The target is a SWIM-type domain-containing protein from Cytophagales, possibly a single domain of it.

Target sequence: MLPFPNFEQVIDTKILSAGYRYYAYQHIIEITLKDIGEWVAKVKGSQIYDVEIKLGNGYVEYFKCDCADGSLGEVCKHVVAVLYHIRESQMQTREDFAAFNTEVQTMLKDIPKEDMEAFMVSFASQNKNFREKLMAEFGE

Starting nanobody binder, numbered sequentially along the chain: QVQLQESGGGLVQPGGSLRLSCAASGSIRSILFMGWYRQPPGKQREWVATINKNGHTVYADSVKGRFAISRDNAKNTVYLQMNDLKPEDTAVYYCNAQTGLGSSWGQGTQVTVSS

In silico complex, binder last:
């Protein structure tokens, strides 16, 4: 089973190199998060190949490609290209989230407590999910 | 949310040229790569060209050498230069932006190649 994000540890260097080239030179033309940890992609090679990847528990739980090597169940450059994309996408998302949190914290420093309380009460009255989480976290 | 606005379609004679534009707005930082697709009359939508943040491009075999995708990062705009146009290039052309959560599509712009 391929580890993720550290999949290079167990994949042949030739396949890694070809896969990275496909990733870097944008051979992935479509990629969608189908479900939590489930990705579907289209990768341009000699033709357009369909790639499926399921991630979970620090591993690639499932991968598939309809190219010749993938049809034999082997890890192909198309699968590797998609793994590089997913890893980079997840790193960018974490960086964006960290920047957003910092921006929000900076904004909140200057809001009077009574204004924040009024906002939270108003939002809780309008949003059941937020109200339930608020009570679960801070209620008795 | 990413909003895409295509422009530049029209009627052109065989052998002619057009340049399509796609202006992106909204959450543009979430865009991983952009591309063009087309839907010929009575056919399924097909991929044409893709460009990433670093300017690397890839093309469908049917348009390679005739079409060029490019981007202007300052304007958040992607272009498709279409040269040596043929009747089979007649289609509605759609701009696409790929994000981590899925795709955003433009409304489409009609390109008609006819004498």
């Amino acid at each position: 089973m391929l580890p993720f994000p550290n999949f290079e540890q167990v994949i042949d260097t030739k396949i890694l190199s070809a896969g990275y080239r496909y990733y870097a030179y944008q051979h992935i033309i479509e990629i969608t998060l189908k479900d939590i940890g489930e990705w579907v992609a289209k990768v341009k090679g000699s033709q357009i190949y369909d790639v499926e990847i399921k991630l979970g528990n620090g591993y690639v739980e499932y991968f598939k490609c309809d190219c010749a090597d993938g049809s034999l169940g082997e890890v192909c450059k198309h699968v590797v290209a998609v793994l590089y994309h997913i890893r980079e996408s997840q790193m960018q998302t974490r960086e964006d989230f960290a920047a957003f949190n910092t921006e929000v914290q900076t904004m909140l420093k200057d809001i009077p407590k009574e204004d924040m309380e009024a906002f939270m009460v108003s939002f809780a009255s309008q949003n059941k999910n937020f109200r339930e989480k608020l009570m679960a976290e801070f209620g008795e | 949310q990413v909003q895409l606005q295509e422009s530049g379609g029209g009627l052109v004679q065989p052998g002619g040229s057009l340049r399509l534009s796609c202006a992106a707005s909204g959450s543009i930082r979430s865009i991983l790569f952009m591309g063009w697709y087309r839907q010929p009359p009575g056919k399924q939508r097909e991929w044409v060209a893709t460009i990433n943040k670093n300017g690397h491009t890839v093309y469908a075999d049917s348009v390679k050498g005739r079409f060029a995708i490019s981007r202007d990062n300052a304007k958040n705009t992607v272009y498709l230069q279409m040269n040596d146009l043929k009747p089979e290039d007649t289609a509605v052309y759609y701009c696409n932006a790929q994000t981590g959560l899925g795709s955003s599509w433009g409304q489409g712009t009609q390109v008609t190649v006819s004498s």

All structures and outcomes here are computed predictions, not laboratory measurements.

Trial 1 makes L32A+Q98S in the starting binder. L32 in CDR1 rests against target H85, while Q98 in CDR3 lies against target I31 and hydrogen-bonds to its backbone. The change is predicted to hurt binding greatly. No reliable pose emerges, perhaps because the shorter side chains cannot reach these partners. The starting design remains the incumbent.

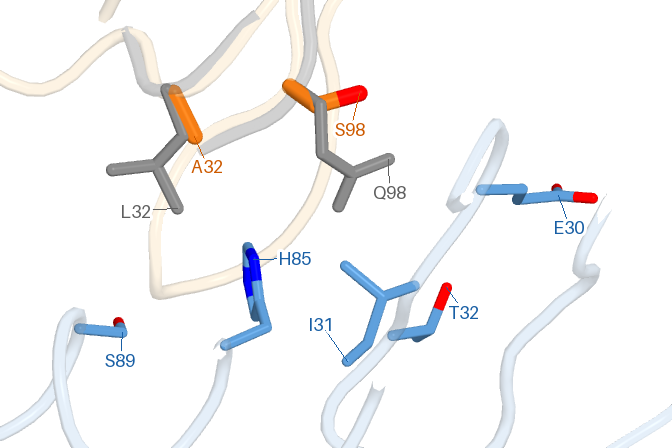
Q98S+L32A overlaid on the earlier pose near target I31 and H85, with old side chains gray, new ones orange and target residues blue. Each close-up shows one of several predicted models, with close polar atoms joined by dashes; only those that persist from model to model count as bonds in the text.

Trial 2 makes L32D+H56Y+V58N. L32 contacts target H85, and in CDR2, H56 and V58 contact target Y25 and K44, respectively. With these replacements, the binder is predicted to bind better. D32 and Y56 keep the same partners, N58 grazes target Y25, Q26, H27 and K44, and Q98 loses its packing against target I31. Tyrosine may offer target Y25 a broader aromatic face, but no replacement is tested alone. All three enter the incumbent.

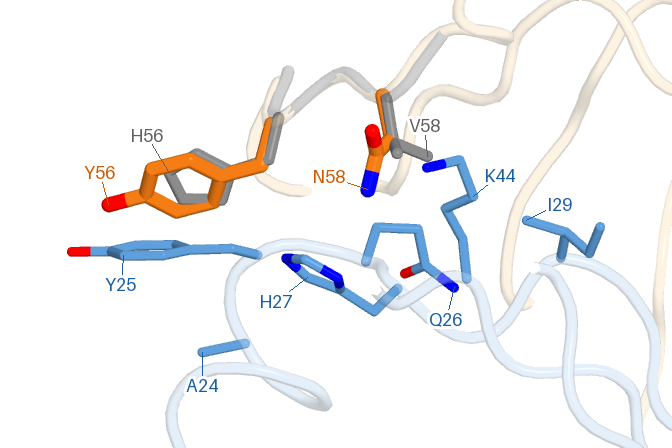
V58N+H56Y with target Y25, Q26, H27 and K44.

Trial 3 makes Q98N+T99R in CDR3. Q98 contacts target E30 and bonds to the target I31 backbone, whereas T99 has no stable partner. Predicted affinity is essentially flat. N98 keeps the hydrogen bond and R99 only brushes target S89, suggesting that the shorter amide suffices here and the arginine adds little. Neither is retained.

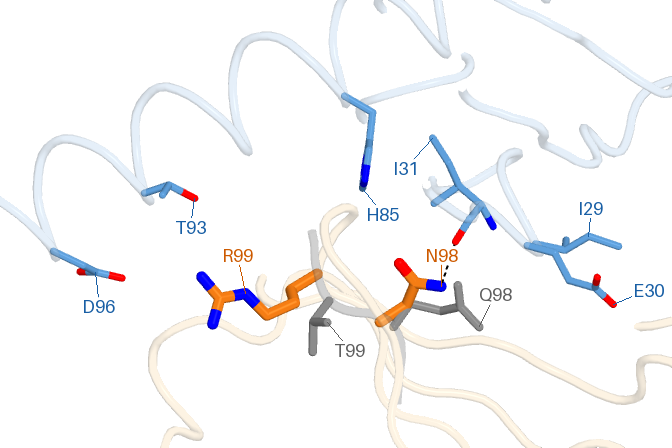
Q98N+T99R with target E30, I31 and H85.

Trial 4 makes R29S+F33V+Y56F. In CDR1, R29 forms a salt bridge with target D96, and F33 nestles among target Q26, I28, I29, I31 and H85. Y56 meets target Y25. Swapping these in is expected to leave a much weaker binder. The model cannot place it reliably. Valine probably underfills the largely hydrophobic site of F33, though the lost charge or hydroxyl may also matter. The incumbent stands.

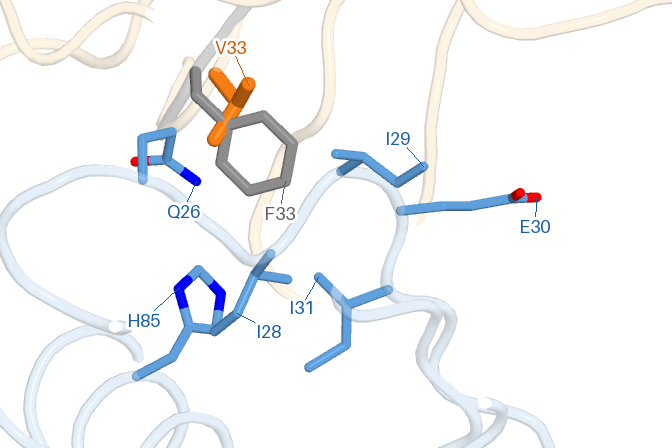
F33V overlaid on the earlier pose among target Q26, I28, I29, I31 and H85.

Trial 5 makes T99R+L101F, at two CDR3 positions without lasting target contacts. The change is predicted to help binding. R99 remains unengaged, but F101 settles among target I31, L33, W39, H85, I86, S89 and Q90 and forms a backbone-to-backbone hydrogen bond with target L33. Binder G100 gains a backbone bond to target H85 and Q98 packs against target I31 again, while F33 loses target I31 and H85. The likely cause of the gain is the phenyl ring filling a mostly nonpolar pocket between strands and a helix. Both replacements are carried forward.

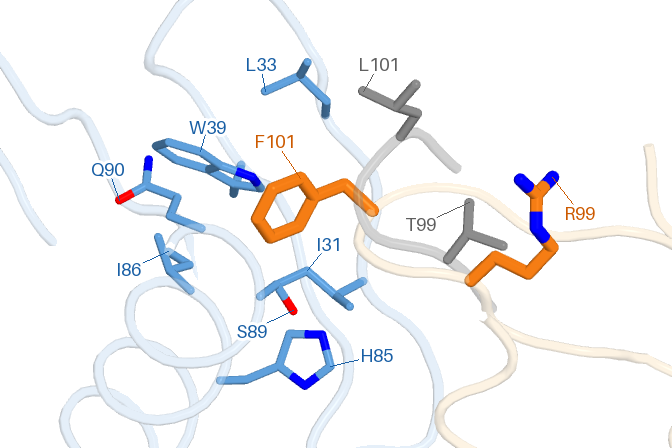
L101F+T99R with target I31, L33, W39, H85 and I86.

Trial 6 makes N54D+Q98N+G102V. N54 in CDR2 has no regular partner, Q98 bonds to and lies against target I31, and G102 grazes it. If these are made, the binder is expected to bind about equally well. D54 and V102 make no stable contact, N98 only skims target I31 and H85, and F101 loses its bond to target L33 and its contact with target Q90. These losses seem to cost little, and the incumbent is unchanged.

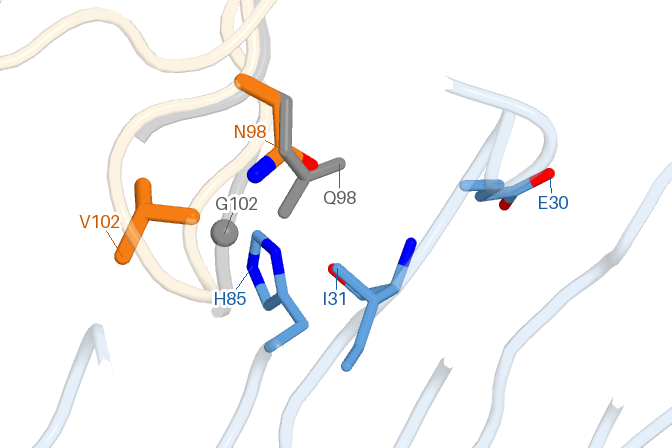
Q98N+G102V with target E30, I31 and H85.

Trial 7 makes Y56P+Y59F in CDR2, where Y56 contacts target Y25 and Y59 brushes target K44. Predicted affinity falls. Both contacts persist, but binder N52 and F101 lose their hydrogen bonds to the backbone of target A24 and L33, respectively. Proline may constrain the loop and displace N52. The variant is discarded.

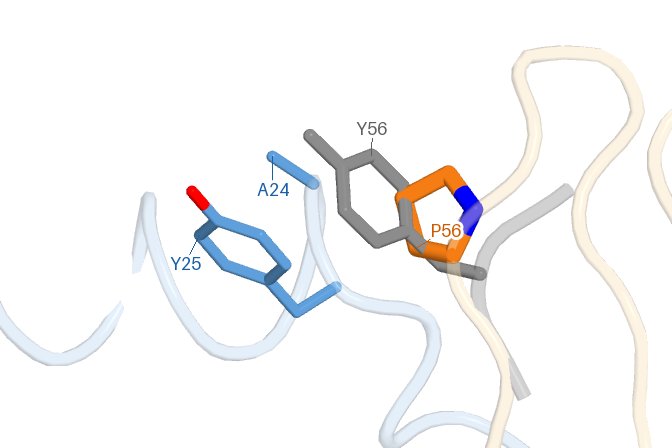
Y56P with target A24 and Y25.

Trial 8 makes F33W+Y56R+G100Y. F33 contacts target Q26, I28 and I29, Y56 contacts target Y25, and the G100 backbone bonds to target H85. Swapping these in gives a far weaker predicted binder. W33 additionally reaches target E30, I31 and H85, R56 keeps target Y25, and Y100 meets target W39 and S89. However, F101 loses target W39, H85 and the L33 bond. The added bulk plausibly pushes F101 from its pocket, a cost the extra contacts do not repay. The incumbent stays.

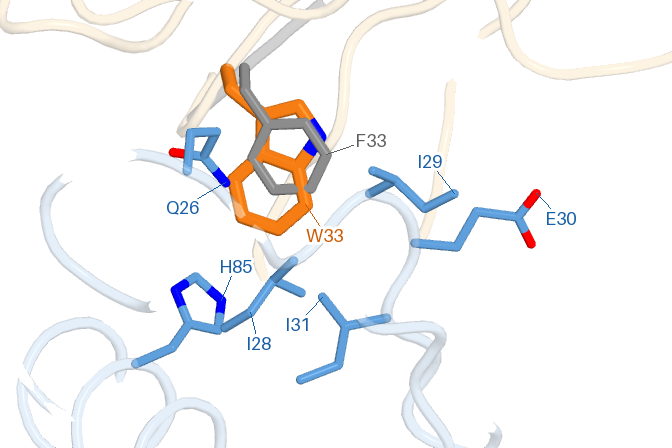
F33W with target Q26, I28, I29, I31 and H85.

Trial 9 makes T50L+N58H+F101M. T50 in CDR2 skims target Q26, I28 and I29, N58 now bonds to the backbone of target Y25 and Q26, and F101 occupies its pocket. The change is predicted to hurt binding severely. No dependable pose results. Flexible methionine may substitute poorly for a flat ring, and the larger CDR2 residues may crowd the target. None is kept.

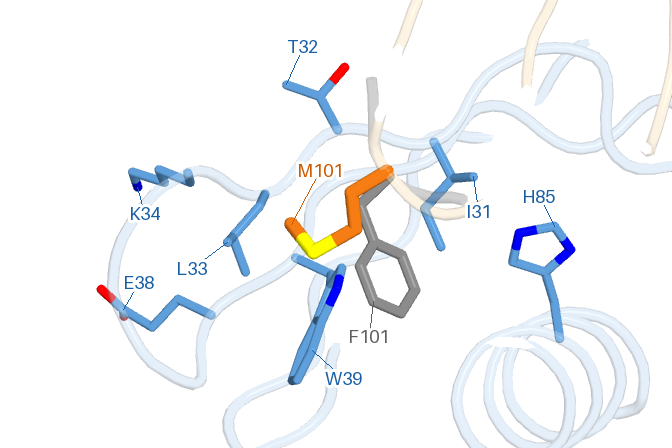
F101M overlaid on the earlier pose near target I31, L33, W39 and H85.

Trial 10 makes D32W+F33W+N52Q. D32 contacts target H85, and F33 contacts target Q26, I28 and I29. N52 hydrogen-bonds to target Q26 and the target A24 backbone. With these replacements, the binder is expected to bind far worse. Its placement is uncertain. Adjacent tryptophans may be too bulky, and the longer amide may miss the bonds of N52. The incumbent is retained.

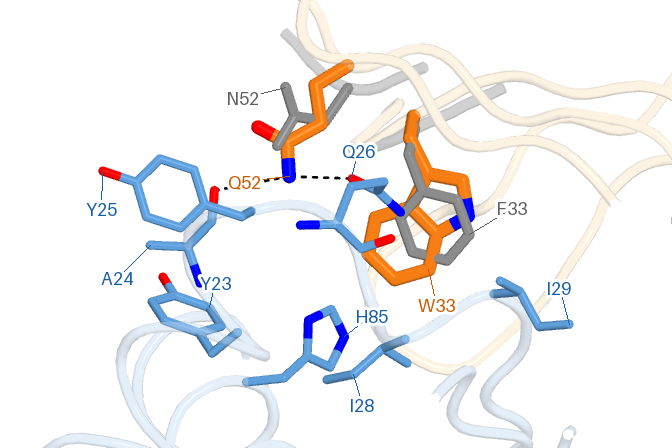
F33W+N52Q with target A24, Q26, I28 and I29.

Trial 11 makes F33L+F101Y+G102R. F33 sits against target Q26, I28 and I29, F101 fills its pocket, and G102 lightly touches target I31. Predicted affinity drops sharply, and no trustworthy pose remains. Burying a hydroxyl in the nonpolar pocket could be costly, as could losing the ring at position 33. The set is dropped.

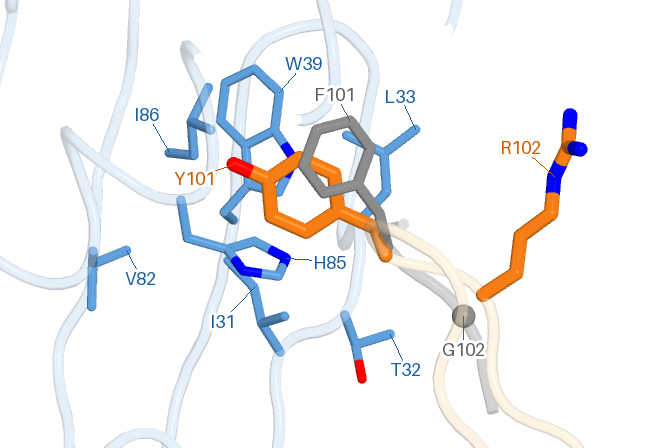
F101Y+G102R overlaid on the earlier pose near target I31, L33, W39 and I86.

Trial 12 makes F33L+Y56W, replacing the rings that meet the target's Q26, I28 and I29 patch and its Y25, respectively. Swapping these in is predicted to leave a much weaker binder. The pose is again unresolved. Sharing F33L with trial 11 suggests that hydrophobicity alone is insufficient at position 33, although W56 may contribute. The incumbent holds.

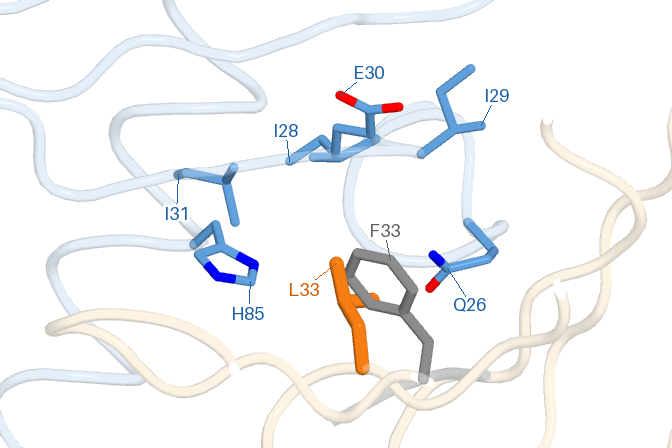
F33L with target Q26, I28 and I29.

Trial 13 makes T50D+F101L. T50 grazes target Q26, I28 and I29, while F101 lies between target W39, I86 and their neighbors. The change is predicted to hurt binding badly, with no credible pose. Leucine probably gives up the pocket, but earlier designs docked with L101, so a charge beside the target isoleucines may add to the damage. Neither replacement is kept.

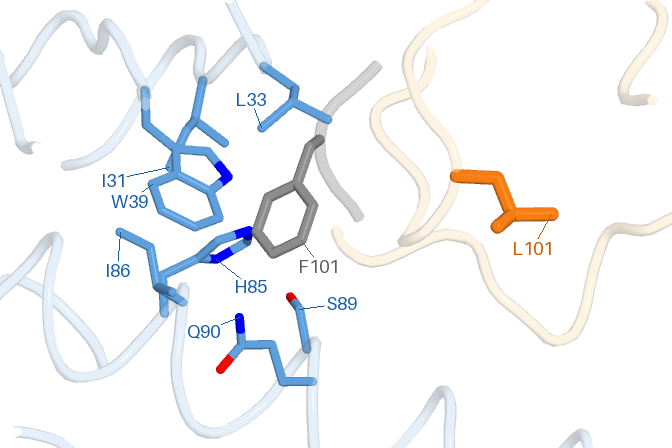
F101L overlaid on the earlier pose near target I31, L33, W39 and I86.

Trial 14 makes G100V+G102K on either side of F101. The G100 backbone bonds to target H85, and G102 brushes target I31. If these are made, the binder is expected to bind worse. V100 only skims target L33, W39 and S89, K102 finds no stable partner, and F101 loses target H85 and I86. A side chain at position 100 may prevent the ring from seating fully. The incumbent stays.

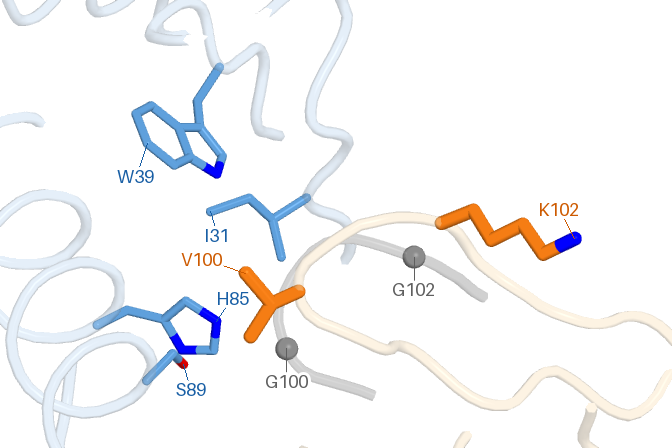
G100V+G102K with target I31, W39, H85 and S89.

Trial 15 makes G102V+S103N in CDR3, where G102 grazes target I31 and S103 has no lasting contact. Predicted affinity rises. V102 still only brushes target I31, N103 lightly touches target E30 and T32, and F101 loses its bond to target L33. These contacts do not explain the gain. Both replacements join the incumbent.

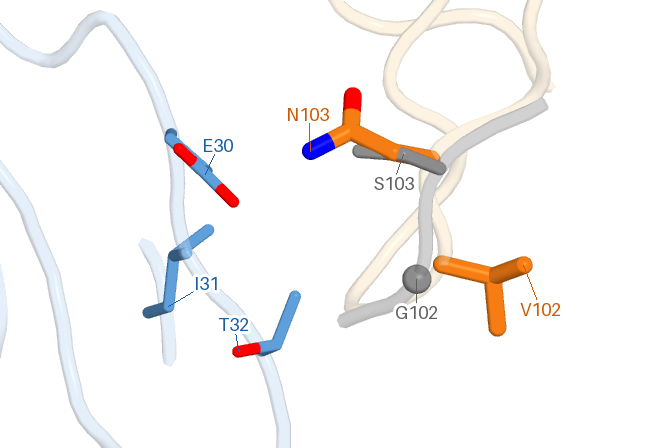
S103N+G102V with target E30, I31 and T32.

Trial 16 makes G100A+F101I+N103D. G100 bonds to target H85, F101 occupies its pocket, and N103 skims target E30 and T32. Swapping these in is expected to leave a far weaker binder. A100 contacts target S89, I101 merely grazes target L33, and D103 sits near the likewise negative target E30. The vacated pocket and charge repulsion probably both contribute. The variant is set aside.

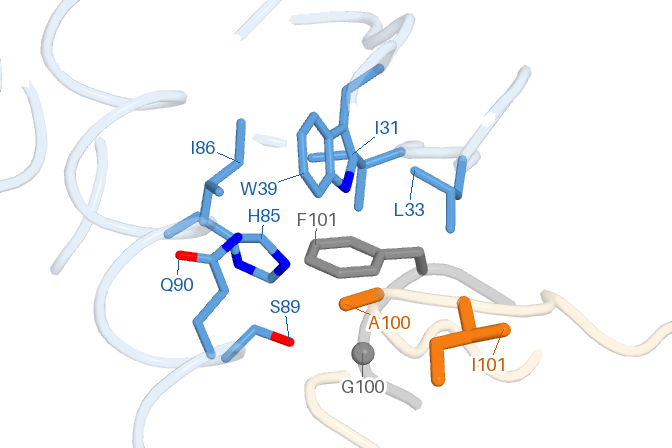
F101I+G100A with target L33, W39, H85 and S89.

Trial 17 makes F33L+N58Y. F33 contacts target Q26, I28 and I29, and N58 now only brushes target Y25, Q26, H27 and K44. The change is predicted to hurt binding greatly. As with every F33L variant, no reliable pose is found, which implicates the lost ring without clearing Y58. The incumbent is unchanged.

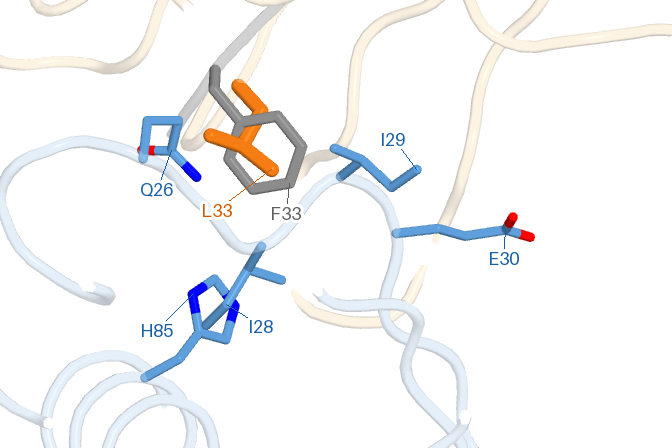
F33L overlaid on the earlier pose near target Q26, I28 and I29.

Trial 18 makes Y59W+Q98E+G100K. Y59 grazes target K44, Q98 bonds to and lies against target I31, and G100 bonds to target H85. With these replacements, the binder is predicted to bind far worse, and its position is unresolved. Glutamate lacks glutamine's side-chain hydrogen-bond donor and may repel target E30, while lysine may crowd the pocket. The incumbent stands.

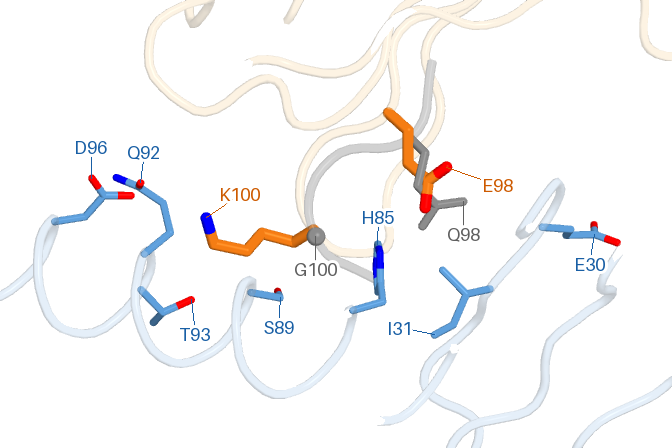
Q98E+G100K with target E30, I31, H85 and S89.

The best design is the incumbent from trial 15, carrying L32D+H56Y+V58N+T99R+L101F+G102V+S103N. It has a confidently modelled interface and is predicted to bind far better than the starting design.

Final sequence: QVQLQESGGGLVQPGGSLRLSCAASGSIRSIDFMGWYRQPPGKQREWVATINKNGYTNYADSVKGRFAISRDNAKNTVYLQMNDLKPEDTAVYYCNAQRGFVNSWGQGTQVTVSS

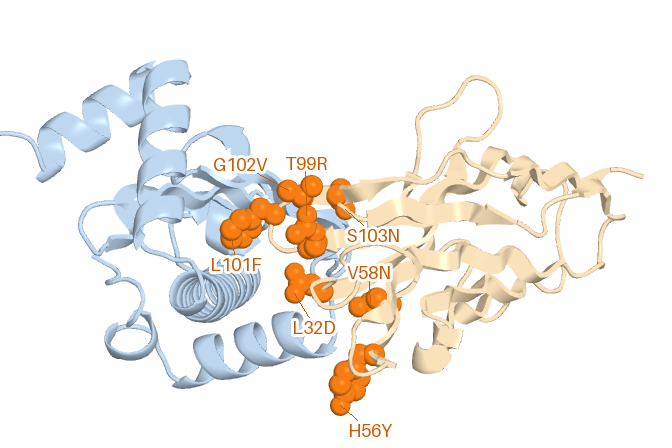
The final complex, with the target pale blue, the binder pale orange and side chains that differ from the start as orange spheres.

The predictions favor two binder phenylalanines: F33 against target Q26, I28 and I29, and F101 in the pocket lined by target I31, W39, H85, I86, S89 and Q90. Every variant that replaces either is predicted to bind far worse, though always alongside other replacements. Glycine appears best at binder position 100, where the backbone bonds to target H85. Around these, the predictions favor binder D32 against target H85, Y56 against target Y25, N52 bonding to target A24 and Q26, and an amide at position 98 facing target I31.

The binder framework also carries the interface, although these positions were never varied: Y37 bonds to the target I29 backbone, W47 contacts target I29, K44 and I48, and D61 forms a salt bridge with target K44. The predictions argue against smaller or bulkier substitutes for the two phenylalanines, side chains at position 100, proline at position 56, and negative charge near target E30 or the target isoleucines beside binder T50.